# A nanobody against the helix and strand edge of a UPF0102 protein

The binder covers a patch of the Flavobacteriales UPF0102 protein DCF89_09415 made of one face of a helix, a strand near the C-terminus and the loop leading into that strand. It is a nanobody whose CDR1 and CDR2 meet the helix, with CDR2 also reaching the loop and CDR3 running along the strand.

Target: MTRKSAHIAIGRKGEIIALEHLRRQGHEILTTNWRHGKGELDIVSTMDQFIIITEVKTRSDSKYGEPHEDVDNRKQELLEETAEAYVNENCIDLELRFDIISITLQPQLLIDHIEDAF

Starting nanobody: EVQLVESGGGLVQPGGSLRLSCAASGRTDNILAMGWYRQAPGKGRELVAGIVPIVDYKGYADSVKGRFTISRDNAKNTLYLQMNSLRPEDTAVYYCAFLRGLGGTVTWNDPDYWGQGTLVTVSS

Structure prediction before any mutation:
């Protein structure tokens, strides 16, 4: 096993932490990194009769501003289109909800989960 | 619940070493992160070192980087802090703490479980 295979990039660590956080909150994970056209859904889960699309933002250092910075309107529209494609392809008749999870690892772990962010 | 018991504190000369242990008992399967904190006289409690096992992440306060090492032994359910090159300013009560990671915001400022602490005195 090479040292390269033991190293996990900061973004992947953030995704693992976000998935664990969602599971601890009661989410059932349906898929990750789901792509359709130009869009990508980071995490798709279900809880309380919602299909929940979670965007994960990860930073190695808190000095670059707040990790829960907004998702601009252009990206919001793309995520909404991509989420509609997901539910249509899977014949799901549940209401959509869009969440943001911001994760900072350095200097100290911080998870900030904003439900129904847009 | 989780119970945490620290040991290994004591009096040590500057430049010396100590190894702190934190024995955990109870339900530890739902713990997201673990850490060592210290509280010096007249100061607030501060995070010294933390570990997030699921991603093999270890973080340290700048004041202890290169001198302290956090580790754990999962089989013994024990968290360790190896403290080398100790200085008088490291004198404090050291606490271990565990975070479950529940709620909308998870931060080292609000751990779920605390030990009672172990005193470390660095003096000649």
């Amino acid at each position: 096993m090479t040292r390269k295979s033991a190293h996990i990039a900061i973004g992947r660590k953030g995704e693992i932490i976000a998935l664990e956080h969602l599971r601890r909150q009661g989410h059932e994970i349906l898929t990750t990194n789901w792509r359709h056209g130009k869009g990508e859904l980071d995490i798709v889960s279900t809880m309380d009769q919602f299909i929940i699309i979670t965007e994960v933002k990860t930073r190695s250092d808190s000095k670059y501003g707040e990790p829960h910075e907004d998702v601009d309107n252009r990206k919001q529209e793309l995520l909404e289109e991509t989420a509609e494609a997901y539910v249509n392809e899977n014949c799901i008749d549940l209401e959509l909800r869009f969440d943001i999870i911001s994760i900072t690892l350095q200097p100290q772990l911080l998870i900030d989960h904003i439900e129904d962010a847009f | 619940e989780v119970q945490l018991v620290e040991s290994g504190g004591g009096l040590v000369q500057p430049g010396g070493s100590l190894r702190l242990s934190c024995a955990a008992s109870g339900r530890t399967d739902n713990i997201l992160a673990m850490g060592w904190y210290r509280q010096a006289p007249g100061k607030g409690r501060e995070l010294v070192a933390g570990i997030v096992p699921i991603v093999d992440y270890k973080g340290y306060a700048d004041s202890v980087k290169g001198r302290f090492t956090i580790s754990r032994d999962n089989a013994k359910n024990t968290l360790y802090l190896q403290m080398n090159s100790l200085r008088p300013e490291d004198t404090a009560v050291y606490y271990c703490a565990f975070l479950r990671g529940l709620g909308g915001t998870v931060t080292w400022n609000d751990p779920d479980y605390w030990g009672q602490g172990t005193l470390v005195t660095v003096s000649s």

Residues are numbered sequentially along each chain, without an antibody numbering scheme. All structures and binding changes here are computed, and none has been checked by measurement. Each trial is compared with the baseline, the best design up to that point.

## The target's loop and the far end of its helix

Trial 1 is Y57R/W108N. The binder's Tyr57, in CDR2, lies against target Leu105 and Gln106 and hydrogen-bonds to both, while Trp108, in CDR3, covers target Gln108 and Leu109. If these mutations were made, binding would probably be severely compromised. The model cannot place the variant reliably. Losing both aromatic rings may leave the loop poorly held, but the blame cannot be divided between them.

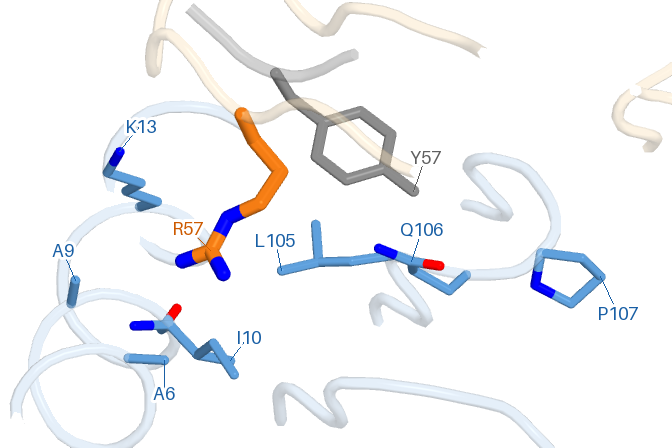
Y57R near target Lys13, Leu105, Gln106 and Pro107, with the old side chain gray, the new one orange and target residues blue. Here and below, any dashes link polar atoms that lie close in one sampled model; some don't hold up in repeat predictions, and the text doesn't count them.

Trial 2, R100G, changes a CDR3 residue whose backbone hydrogen-bonds to target Arg24. It would seem that this leaves affinity far lower. No dependable complex emerges. Glycine could make the same bond, so I suspect that its flexibility unsettles CDR3.

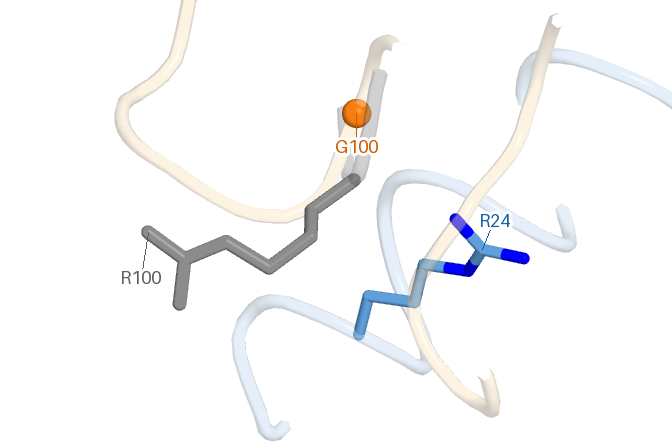
R100G beside target Arg24.

Trial 3 is L32S in CDR1, where the leucine only grazes target Glu20, Arg24, Leu109 and Ile111. The mutation is expected to weaken binding greatly, and the binder's position becomes uncertain. Light as its contacts are, leucine may fill space between helix and strand, or support the binder's own loops, in a way that small, polar serine cannot.

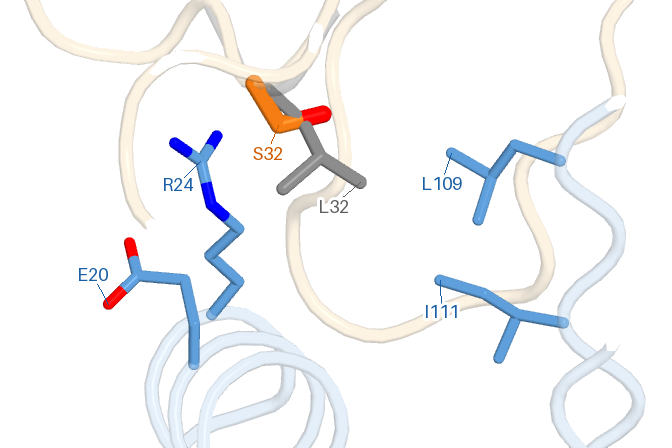
L32S, overlaid on the baseline pose, among target Glu20, Arg24, Leu109 and Ile111.

Trial 4, N109F, replaces a CDR3 asparagine that just brushes target Gln108. Introduce it and what you get is a predicted decline in binding. The phenylalanine rests against Gln108, and the binder's Leu102 gains contact with target Arg24. The added contacts do not explain the loss.

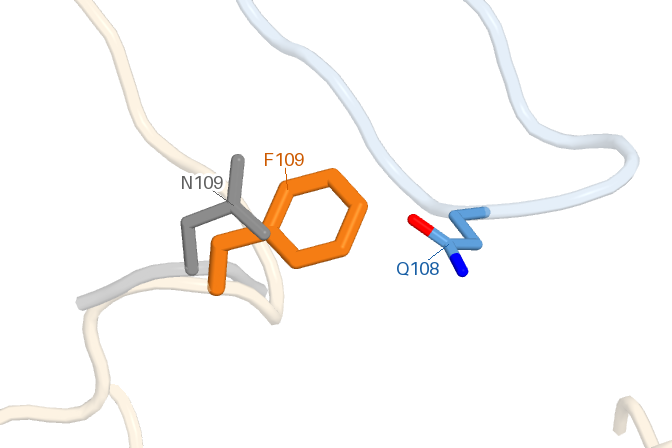
N109F next to target Gln108.

Trial 5 is G103N, at a CDR3 glycine whose backbone hydrogen-bonds to target Gln25. The variant should bind far less tightly than the baseline. It finds no convincing placement, perhaps because the loop needs a backbone conformation that glycine adopts most easily, or has no room for a side chain.

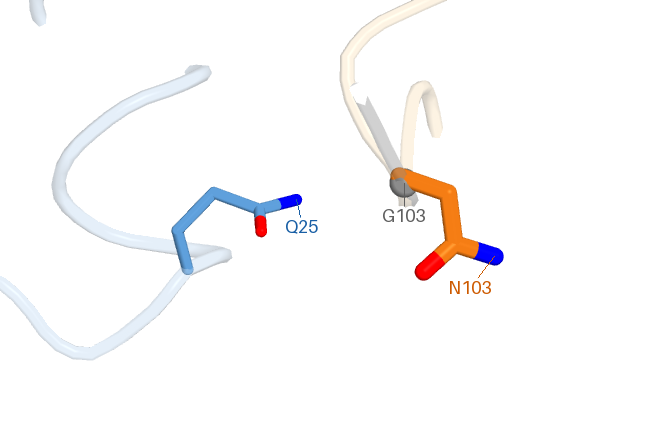
G103N beside target Gln25.

## The helix face and the strand edge

Trial 6, V55Q, alters a CDR2 valine nestled against Lys13, Ile16 and Ile17 of the target helix. With this mutation, binding would probably be badly compromised. The model no longer settles on a complex. The isoleucines and the lysine's aliphatic stem form a greasy surface, which plausibly suits compact valine better than a long polar amide.

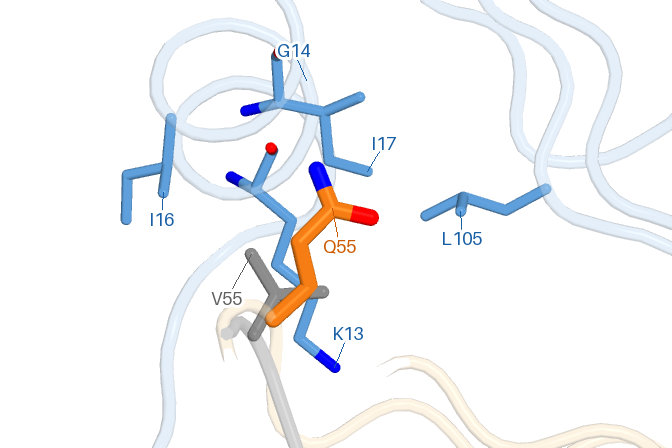
V55Q, overlaid on the baseline pose, with target Lys13, Ile16, Ile17 and Leu105.

Trial 7 is G104T in CDR3, where the glycine makes a backbone-to-backbone hydrogen bond with target His113. It would seem from the prediction that this leaves affinity higher. Threonine keeps the bond and adds side-chain contact with His113. As a β-branched residue it also favors an extended backbone, which may help CDR3 pair with the strand. G104T joins the baseline.

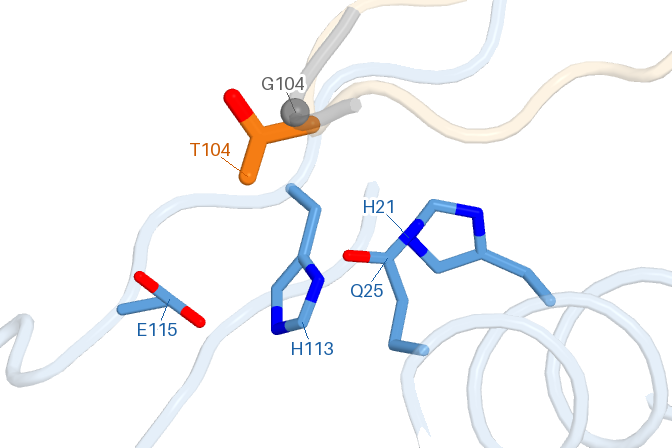
G104T among target His21, Gln25, His113 and Glu115.

## CDR1 and CDR2 across the target surface

Trial 8 is L32Y. In the new baseline, the binder's Leu32 sits against target Leu109. The mutation is expected to weaken binding sharply. Tyrosine contacts target Glu20, Arg24 and Ile111 instead, and the binder's Gly103 regains its backbone bond to Gln25, which the baseline lacks. Since serine also fares poorly, the site seems to care about fit more than about extra contact.

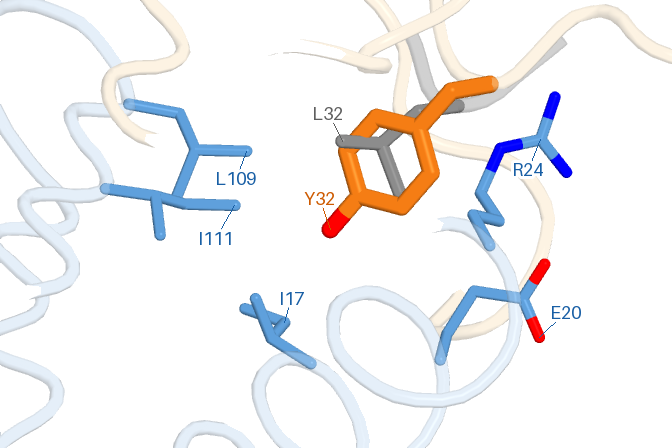
L32Y among target Ile17, Glu20, Arg24, Leu109 and Ile111.

Trial 9, N30W, changes a CDR1 residue that hydrogen-bonds through its backbone to target Arg24. Introduce it and the model shows essentially no shift in binding. The bond survives and the indole finds no new partner, so this side chain probably contributes little. The baseline keeps Asn30.

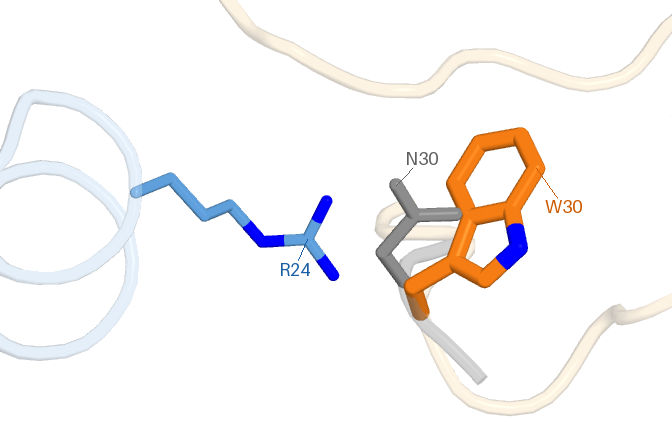
N30W near target Arg24.

Trial 10 is L32R, again replacing the leucine that meets target Leu109. This variant should bind much less tightly than the baseline. Its placement is unreliable. Target Glu20 might offer a partner, but so long and charged a side chain probably fits badly beside Leu109, Ile111 and the like-charged Arg24.

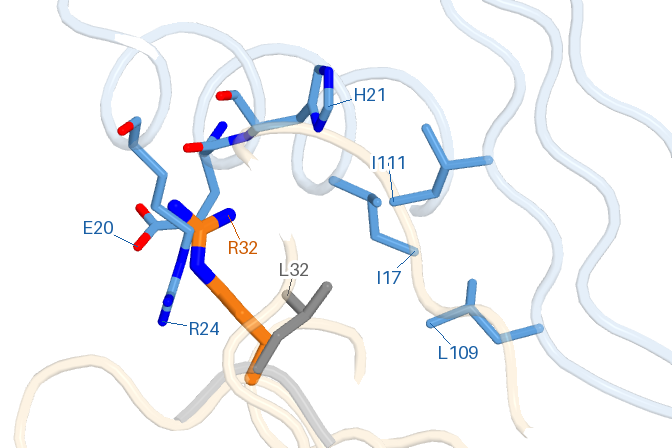
L32R, overlaid on the baseline pose, with target Glu20, Arg24, Leu109 and Ile111.

Trial 11 is Y57R alone. The binder's tyrosine lies along target Leu105 and Gln106 and hydrogen-bonds to the Leu105 backbone. If this mutation were made, binding strength would probably be about unchanged. However, the modelled binder adopts a different pose, with Arg57 forming a salt bridge to target Glu55 and touching Gln76, Leu79, Ile100 and Phe118. The tie therefore does not show that arginine suits the original site, and the baseline stays.

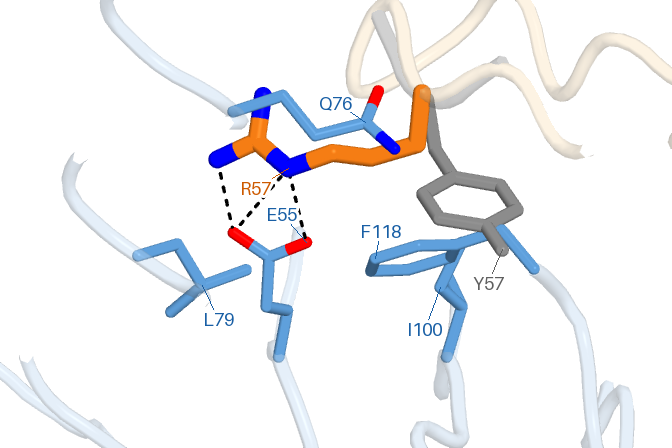
Y57R, with the earlier binder superposed on the variant's pose, near target Glu55, Gln76, Leu79, Ile100 and Phe118.

Trial 12, L32E, puts an acid in place of the binder leucine that touches target Leu109. It would seem that this leaves affinity much lower. The model offers no trustworthy arrangement. With serine, tyrosine and either charge all disfavored, the simplest reading is that this position needs a medium-sized, nonpolar side chain.

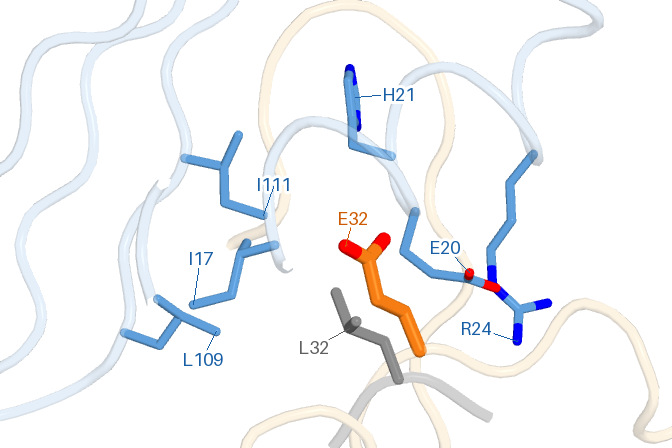
L32E among target Glu20, His21, Arg24, Leu109 and Ile111.

## CDR3 and its CDR2 neighbors along the helix and strand

Trial 13 is Y57A/G103Y. The binder's Tyr57 holds target Leu105 and Gln106, while Gly103 now only skims target His21 and Gln25. The pair is expected to weaken binding severely, and no clear binding mode results. Alanine may give up the hold on the loop, and tyrosine may crowd the helix, but either or both could be responsible.

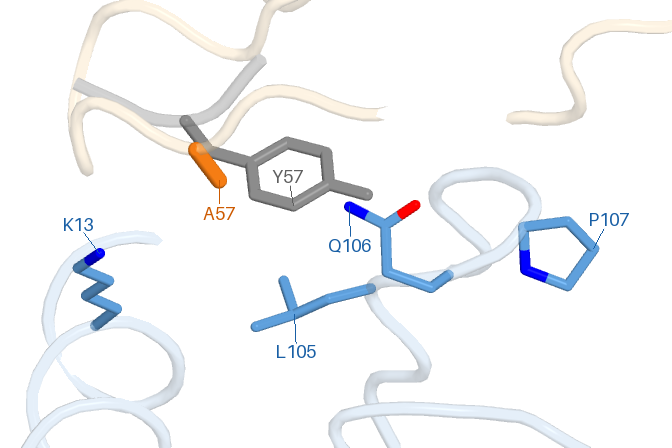
Y57A near target Lys13, Leu105, Gln106 and Pro107.

Trial 14, R100Y, revisits the CDR3 residue whose backbone bonds to target Arg24. Introduce it and what you get is no appreciable shift in predicted binding. The bond persists, and the binder's Gly103 again bonds to target Gln25. Set beside the glycine result, this suggests that position 100 needs a side chain to steady the loop but need not be charged. Arg100 remains in the baseline.

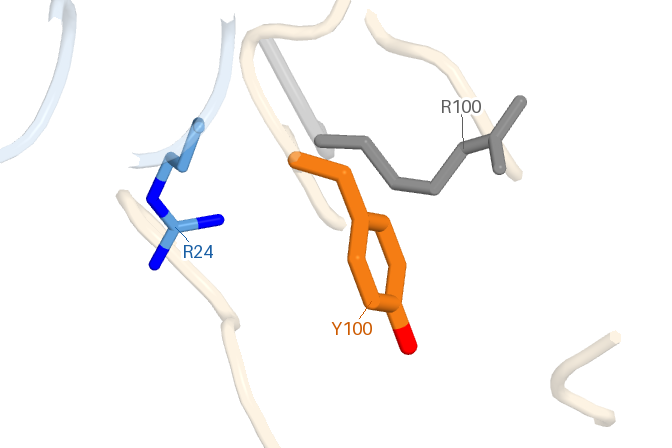
R100Y beside target Arg24.

Trial 15 is R100Y/V106W. Besides the Arg24 bond at position 100, this involves the binder's Val106, which pairs backbone to backbone with target Ile111 and also leans on it. The variant should bind less tightly than the baseline. Tyr100 keeps its bond and the Gly103 bond to Gln25 returns. Trp106 still touches Ile111 but loses the backbone pairing, and the binder's Leu32 leaves target Leu109. Because R100Y alone is neutral, tryptophan is the likely cause, its bulk perhaps prying CDR3 off the strand.

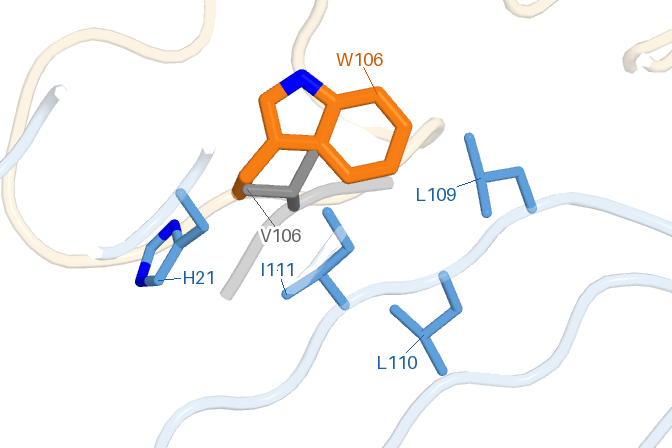
V106W with target His21, Leu109, Leu110 and Ile111.

Trial 16 is V55D/T104N. The binder's Val55 sits on target Lys13, Ile16 and Ile17, and Thr104 both contacts and backbone-bonds to target His113. If these were made, binding would probably be heavily compromised. The complex cannot be modelled with any assurance. An acid against the isoleucines would echo the glutamine result, although the loss of threonine may matter too.

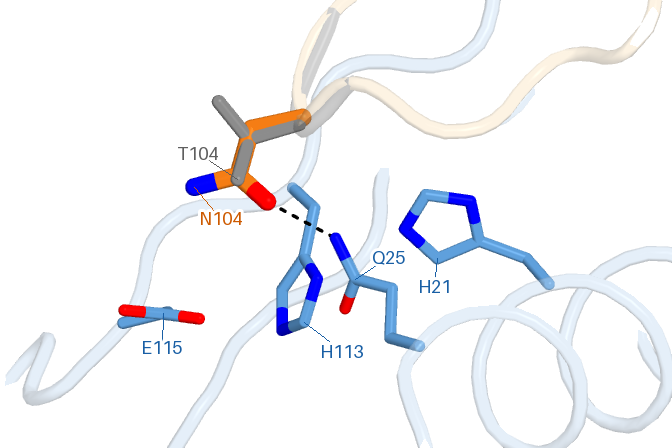
T104N among target His21, Gln25, His113 and Glu115.

## The loop before the strand and the ends of the helix

Trial 17, W108Y, changes the CDR3 ring that covers target Gln108 and Leu109. It would seem that this leaves predicted affinity higher. Tyrosine keeps both partners, while the binder's Leu32 loses its contact with Leu109. The smaller ring may sit more comfortably, though the contacts do not explain the gain. They do suggest that Leu32 matters for something beyond touching Leu109. W108Y is carried forward.

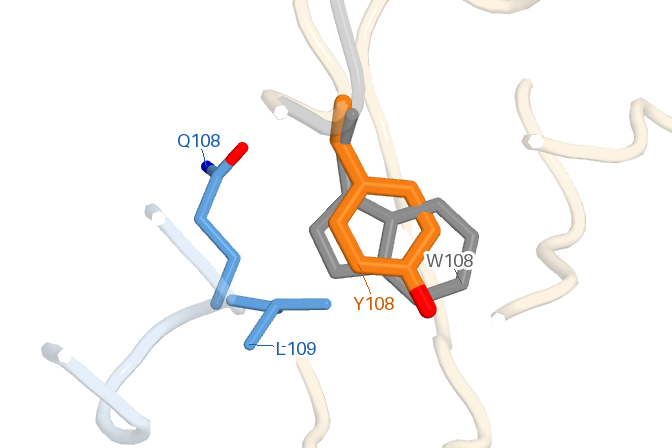
W108Y against target Gln108 and Leu109.

Trial 18 is N30G/Y57E. The binder's Asn30 bonds through its backbone to target Arg24, and Tyr57 lies against target Leu105 and Gln106 with a hydrogen bond to the Leu105 backbone. Together the mutations are expected to improve binding. Gly30 preserves the Arg24 bond. Glu57 forms a salt bridge with target Lys13, still touches Leu105 and hydrogen-bonds to Gln106, and the binder's Lys58 gains a backbone bond to Gln106. Charge pairing is an attractive explanation, but neither mutation is tested alone. Both enter the baseline.

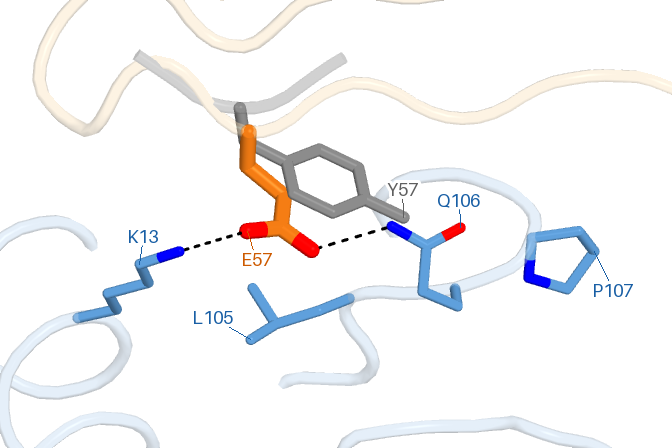
Y57E with target Lys13, Leu105, Gln106 and Pro107.

## The assembled interface

The best design carries N30G/Y57E/G104T/W108Y. It is predicted to bind far better than the starting nanobody, and its interface is modelled with confidence.

Final nanobody: EVQLVESGGGLVQPGGSLRLSCAASGRTDGILAMGWYRQAPGKGRELVAGIVPIVDEKGYADSVKGRFTISRDNAKNTLYLQMNSLRPEDTAVYYCAFLRGLGTTVTYNDPDYWGQGTLVTVSS

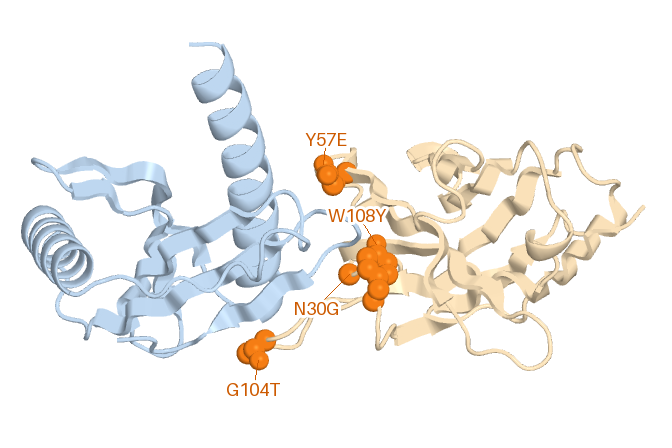
The whole final complex, with the target pale blue, the binder pale orange and side chains that differ from the start shown as orange spheres.

## What this target wants from a binder

Along the strand, the predictions favor an extended CDR3 with compact, β-branched side chains. The binder's Thr104 and Val106 pair with the backbones of target His113 and Ile111, and Thr105 between them hydrogen-bonds to Asp112. Over target Gln108 and Leu109, tyrosine is preferred to tryptophan at binder position 108, with framework Leu47 also meeting Gln108.

On the helix, target Ile16 and Ile17 call for aliphatic partners, supplied by the binder's Val52, Ile54 and Val55. Glutamate at binder position 57, favored in combination with Gly30, links target Lys13 to Gln106. Target Arg24 is held largely by the backbone of binder residues 30, 31 and 100, which probably explains the latitude in side chains at 30 and 100.

The predictions argue for keeping the binder's Leu32 and Gly103. They disfavor a polar side chain at 55, glycine at 100, tryptophan at 106 and phenylalanine at 109. Added bulk and contact are not enough on this surface, where the favored designs combine close fit with intact backbone pairing.